Biochemist: How does an antibody accommodate a surface that mixes charged side chains with exposed hydrophobic ones? The target is a CcdB family protein from Enterobacterales, and the binder is an Fv, numbered sequentially along each chain.

Target: MQYVVYRTKGKNPDFPLMVDITSDIIGRINRRLVIPLMPSERLNGSPIPKRLTPVLLLNGAEYVLMTHEAATVPHTALGEEFCNASYCKGVIKSAFNFLTDGID

Starting binder: VH: EVQLVQSGAEVKKPGSSVKVSCKASGYTFNDYIISWVRQAPGQGLEWMGEIDPLFDITYYAQKFQGRVTITADESTSTAYMELSSLRSEDTAVYYCARQDYKGTSALDYWGQGTLVTVSS VL: NFMLTQPHSVSESPGKTVTISCTRSSGNVGAFLYQWYQQRPGSAPTTVIYRTKYRPSGVPDRFSGSIDSSSNSASLTISGLKTEDEADYYCQSTDNPGLDLVFGGGTKLTVL

Structure prediction before any mutation:
Amino acid sequence: MQYVVYRTKGKNPDFPLMVDITSDIIGRINRRLVIPLMPSERLNGSPIPKRLTPVLLLNGAEYVLMTHEAATVPHTALGEEFCNASYCKGVIKSAFNFLTDGID
Amino acid sequence: EVQLVQSGAEVKKPGSSVKVSCKASGYTFNDYIISWVRQAPGQGLEWMGEIDPLFDITYYAQKFQGRVTITADESTSTAYMELSSLRSEDTAVYYCARQDYKGTSALDYWGQGTLVTVSS
Amino acid sequence: NFMLTQPHSVSESPGKTVTISCTRSSGNVGAFLYQWYQQRPGSAPTTVIYRTKYRPSGVPDRFSGSIDSSSNSASLTISGLKTEDEADYYCQSTDNPGLDLVFGGGTKLTVL
């Protein structure tokens, strides 16, 4: 579901969480467009523009939105719901627009 | 120890320009954004814009778009803010401040401020 | 865009507790982080709270920060007030969507 954060399936995934940004208007499709989320303490000294990778507050903890790692995944790769991040949709949309409309 | 040291006070005439420098030390210059904030006498803080020196990316507050230019020189660890077409209402203390790069937009260290007086 | 609204002034006696509010005009307060800056007369601002609730090194633990979803506001709380706490206090957050920095209008704290 759009703007729902899911746990990544697997034992040691590269990214523990992902947010589904696939529009609900598109309906049920097998693959979902997702952006990975990383705990902020795991990302130090990153050479990435700040407006591409904003910090989100999810369940009282800080997560970096790894917008440049956006990908499509099968819906079966989405694990347990972690939270609904629809209150962050403006920040998420802005980061994705930055990725697509650019630095240049 | 992180320090931001700004250039000295300036007195300017209306219609001229001013360029304030901000020399950083005690950290890796390109790892942090530098913001510029001003404060008119008896007034609050007002964000003017920022530079990410690693990517040479600048953002300006809409109010200052077209009048402000922010630059950085990594070789001297110095950021600059230039404000053109000065008016009496541009009389203020101008601060540089270091911004946490982690997307939180927190200002963690501030320069001492530079008083710019625009006399009529 | 949005505004951060602070009371113009607050006053309280030494040893007491004061809370300075910072109300966000649009967007969910919980989607953003909040900073608090202290400014004494003639001095540059200094950071007393960053990322909503954390204190920089050297800031006393009597300074704390929080948010309240019901009033859509962030708050700075200073307990055990001292005369040295008399200053102007500014909250700061970011614009949605551009992440431009926005300051509150400031609050003058008087310690009587």

Structural biologist: The structures and binding changes here are all computed, and none is confirmed by measurement.

Biochemist: True or false: heavy-chain I33Q+E50Q costs binding.

Structural biologist: True, a large loss is predicted. Heavy-chain I33 rests against target K50, while E50 forms salt bridges with target K50 and R51. Removing the acid plausibly hurts, but the mutant cannot be placed reliably, and neither substitution is isolated.

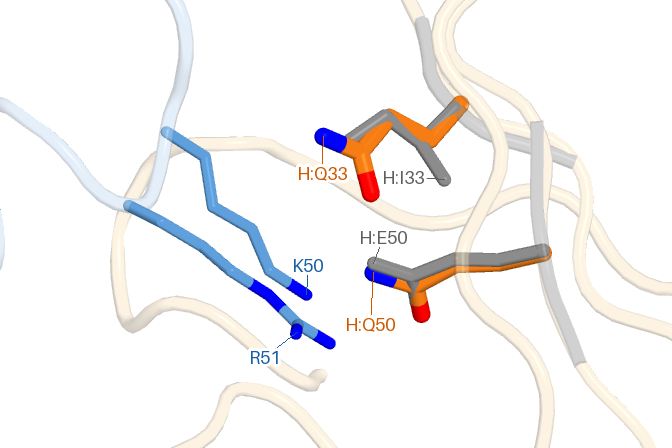
Heavy-chain I33Q+E50Q is overlaid on the earlier pose, with old side chains gray, new ones orange, and target K50 and R51 blue. Dashes in these pictures mark polar contacts in a single prediction; the text follows the consensus of the predictions, so the two can differ.

Biochemist: Is heavy-chain F55Y+Y59R worth making?

Structural biologist: Probably not; predicted binding falls sharply. Originally, F55 covers target P47, I48 and P49, and Y59 lies against target R51. Arginine beside arginine could be repulsive, though the mutant's binding geometry is uncertain.

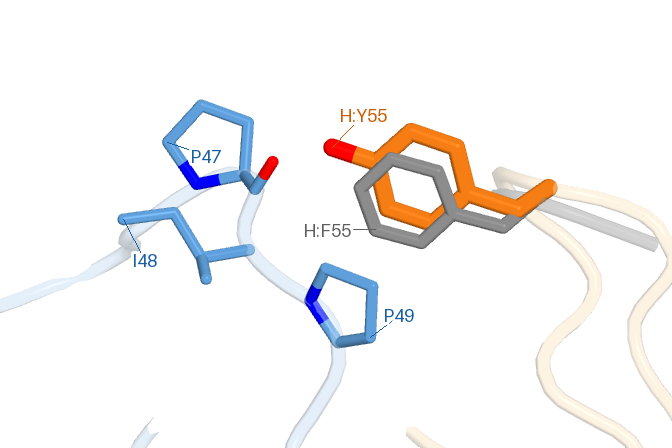
Heavy-chain F55Y is overlaid on the earlier pose beside target P47, I48 and P49.

Biochemist: How does heavy-chain I57L compare with the running best, still the starting design?

Structural biologist: It is predicted to bind more tightly and is carried forward. Isoleucine touches target I103; leucine also reaches target P49 and F98. Branching farther from the backbone seems to suit this hydrophobic patch, although light-chain P97 loses its backbone hydrogen bond to target S94.

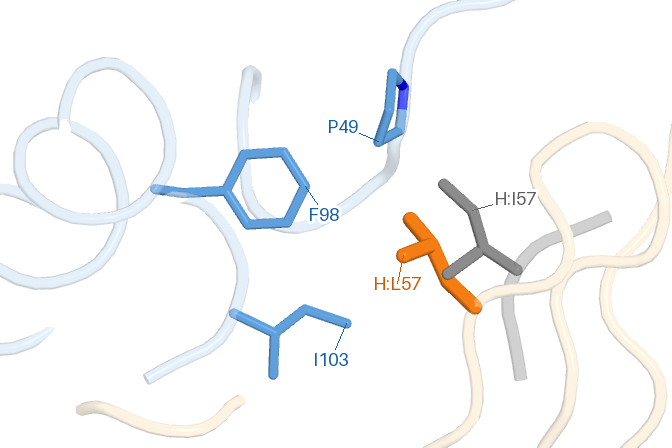
Heavy-chain I57L appears with target P49, F98 and I103.

Biochemist: How is binding affected by light-chain R51G?

Structural biologist: Negatively, in the prediction. This CDR-L2 arginine makes a salt bridge with target E62, which glycine hardly reaches. A new hydrogen bond from light-chain K53 to the target G60 backbone apparently cannot replace the charge pair.

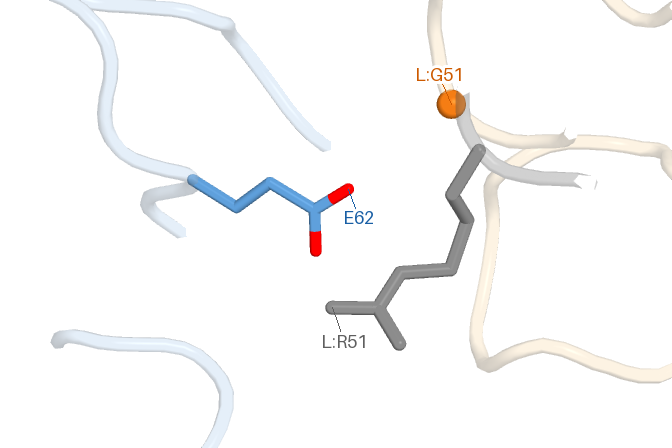
Light-chain R51G is shown beside target E62.

Biochemist: True or false: heavy-chain F55Y alone weakens binding.

Structural biologist: False; predicted binding is retained, and the running best stands. Tyrosine keeps the packing on target I48 and P49 and trades packing on P47 for a hydrogen bond to its backbone. That points toward heavy-chain Y59R as the earlier problem, although the background now differs.

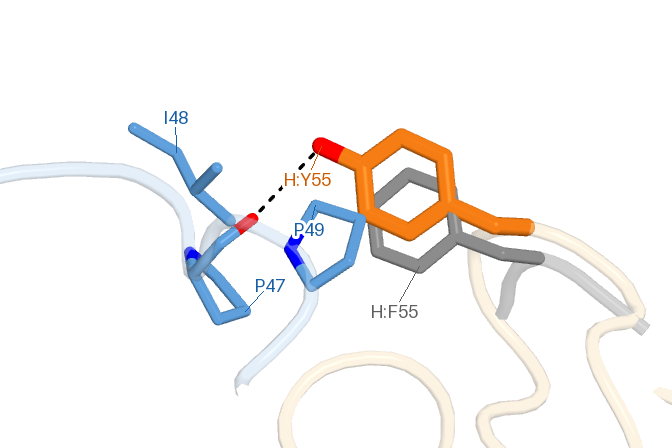
Heavy-chain F55Y appears with target P47, I48 and P49.

Biochemist: Would heavy-chain E50D + light-chain N96F be worthwhile?

Structural biologist: Probably not; binding is expected to drop steeply. Aspartate may be too short for glutamate's salt bridges to target K50 and R51. Phenylalanine cannot reproduce asparagine's hydrogen bonds to the backbone of target Y87 and V91. With no dependable structure for the mutant, either or both could be responsible.

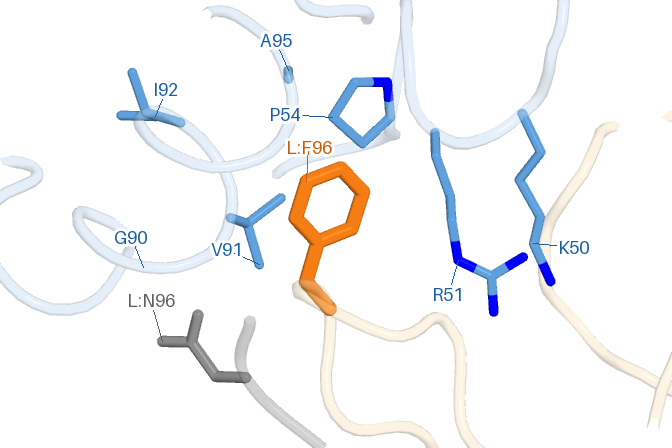
Light-chain N96F is overlaid on the earlier pose near target K50, R51, G90 and V91.

Biochemist: Describe how light-chain N96R binds relative to the running best.

Structural biologist: More weakly, as modelled. Arginine only grazes target V91, and the hydrogen bonds to the target backbone disappear. This CDR-L3 position seems to prefer a compact polar group, which also fits the phenylalanine result.

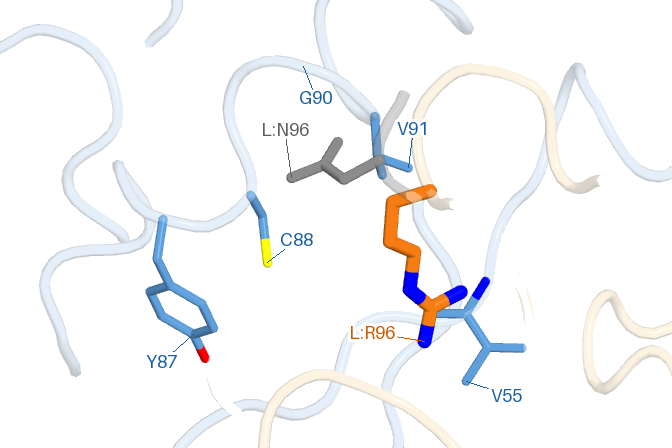
Light-chain N96R is drawn with target Y87, G90 and V91.

Biochemist: What does light-chain G30K+L33F do to binding?

Structural biologist: Very little by prediction, so neither substitution stays. Glycine scarcely meets target L57, whereas lysine lies against target Y87. Phenylalanine adds target V55 to leucine's contacts with L57 and E62. Packing lost elsewhere, at target F98 and V91, may offset these additions.

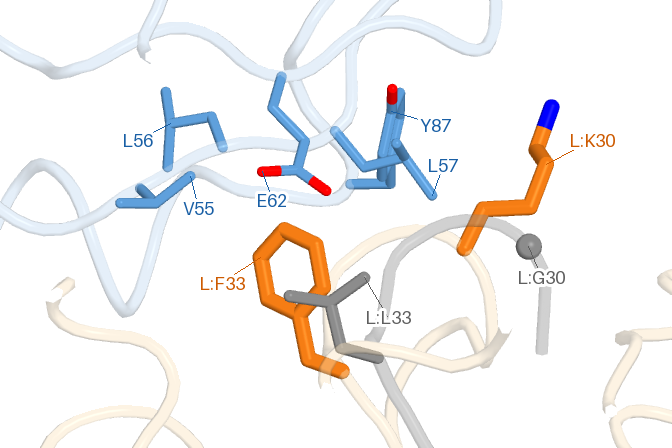
Light-chain G30K+L33F appears with target V55, L57, E62 and Y87.

Biochemist: True or false: light-chain A31P sacrifices some binding.

Structural biologist: False; computed binding holds about level. Proline keeps alanine's contact with target Y87, adds C88, and makes a backbone-to-backbone hydrogen bond with target L57. The extra contacts bring no evident benefit, and alanine stays.

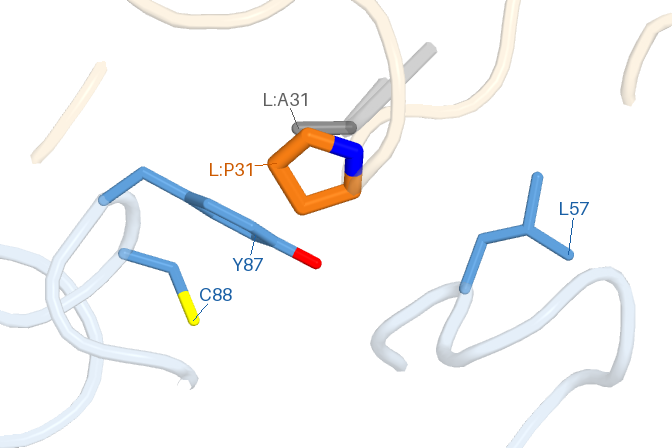
Light-chain A31P is shown with target L57, Y87 and C88.

Biochemist: What about light-chain P97D, is that worth it?

Structural biologist: Probably, yes. A gain is predicted, and it joins the running best. Proline sits against target G90, while aspartate merely brushes G90, V91 and S94. Light-chain N28 and L99 gain packing on target Y87 and S94, respectively. However, heavy-chain E50 loses its bridge to target R51, and heavy-chain L57 loses target F98 and I103. The contacts don't readily explain the gain.

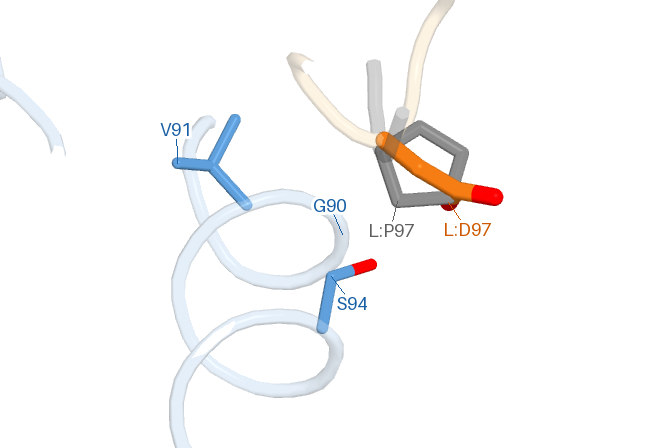
Light-chain P97D appears beside target G90, V91 and S94.

Biochemist: How does light-chain A31Y compare with that running best?

Structural biologist: It is expected to bind more weakly. Beyond alanine's contact with target Y87, tyrosine reaches target L58 and C88 and hydrogen-bonds to the N84 backbone. Its bulk may carry a cost that these contacts don't reveal.

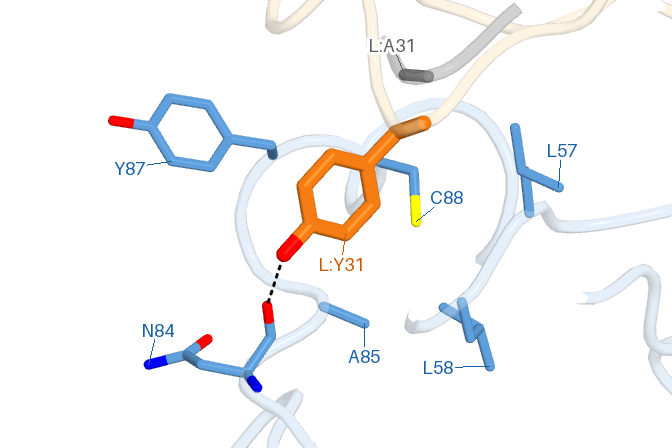
Light-chain A31Y is drawn with target L58, N84, Y87 and C88.

Biochemist: How does binding respond to heavy-chain S105D + light-chain D97S?

Structural biologist: It falls in the prediction. At heavy-chain 105, a hydrogen bond to target K50 becomes a salt bridge. Light-chain 97 goes from glancing contact to a backbone hydrogen bond with target S94, and heavy-chain E50 regains target R51. Those changes look favorable, so the loss is unexplained.

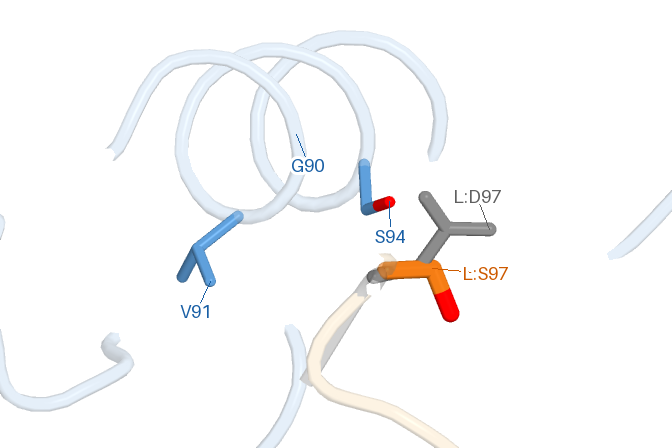
Light-chain D97S is shown near target G90, V91 and S94.

Biochemist: True or false: heavy-chain F55R gives up binding.

Structural biologist: True, a loss is predicted. Like tyrosine, arginine hydrogen-bonds to the target P47 backbone and touches P49, but it lacks the I48 packing that both aromatic residues provide. A ring probably fits this nonpolar loop better.

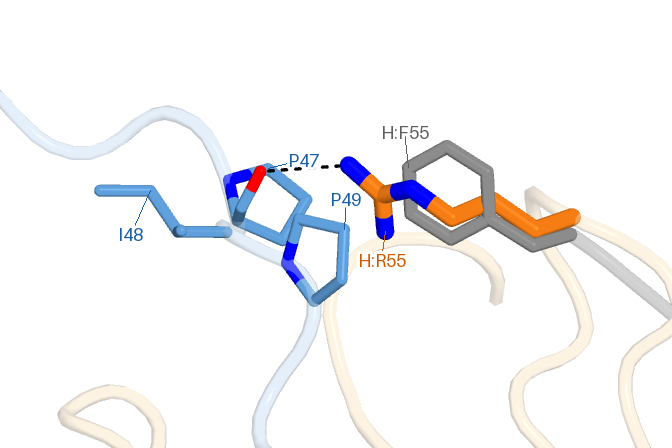
Heavy-chain F55R appears with target P47, I48 and P49.

Biochemist: Is there a case for heavy-chain Y101N+S105N?

Structural biologist: Probably, yes; predicted binding improves, and both substitutions are kept. In CDR-H3, position 101 gives up packing on target G45 and only skims I48 and K50. Position 105 preserves its hydrogen bond to target K50. The contacts offer no clear cause, and neither substitution earns separate credit.

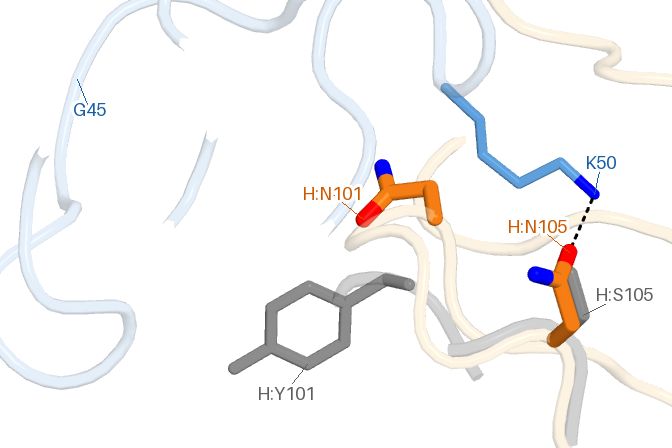
Heavy-chain Y101N+S105N is drawn with target G45 and K50.

Biochemist: Describe heavy-chain L54K+T104Y against the running best.

Structural biologist: It binds more tightly in the model and is carried forward. Threonine has no consistent target contact, whereas tyrosine hydrogen-bonds to target S40 and rests on V55. Lysine largely gives up leucine's contact with target P47. Tyrosine's reach is a plausible contributor, but the substitutions come together.

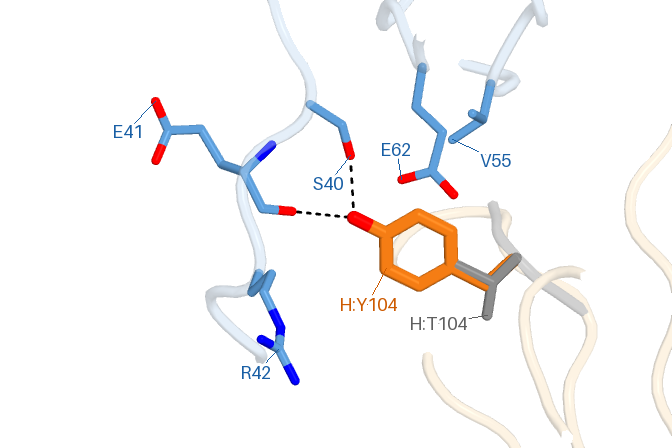
Heavy-chain T104Y appears with target S40, V55 and nearby residues.

Biochemist: Which design ranks highest overall?

Structural biologist: The one with heavy-chain L54K+I57L+Y101N+T104Y+S105N and light-chain P97D, predicted to bind far better than the start.

Its sequence: VH: EVQLVQSGAEVKKPGSSVKVSCKASGYTFNDYIISWVRQAPGQGLEWMGEIDPKFDLTYYAQKFQGRVTITADESTSTAYMELSSLRSEDTAVYYCARQDNKGYNALDYWGQGTLVTVSS VL: NFMLTQPHSVSESPGKTVTISCTRSSGNVGAFLYQWYQQRPGSAPTTVIYRTKYRPSGVPDRFSGSIDSSSNSASLTISGLKTEDEADYYCQSTDNDGLDLVFGGGTKLTVL

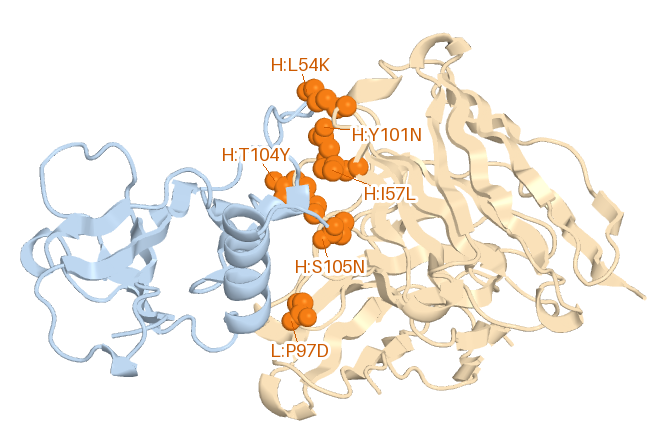
The whole final complex shows the target in pale blue and the binder in pale orange, with side chains that differ from the start as orange spheres.

Biochemist: So what does this target want from a binder?

Structural biologist: The predictions favor acidic and polar partners around target K50 and R51. Heavy-chain E50 pairs with that lysine, supported by hydrogen bonds from heavy-chain Q99 and N105 and packing from I33. Light-chain D100 pairs with the arginine, flanked by light-chain L99 and heavy-chain Y59. Target E62 calls for a positive partner, light-chain R51.

For the nonpolar surface, they favor an aromatic ring at heavy-chain 55 over target P47 to P49, and leucine at heavy-chain 57 beside target P49 and I103. Heavy-chain Y104 with K54, and N101 with N105, are favored as pairs. On the light chain, the preferences are a small residue at 31, asparagine at 96 and aspartate at 97.

They argue against removing charge partners, putting arginine at heavy-chain 55 or probably 59, and placing bulky side chains at light-chain 31 or 96. Extra contacts alone do not assure stronger predicted binding.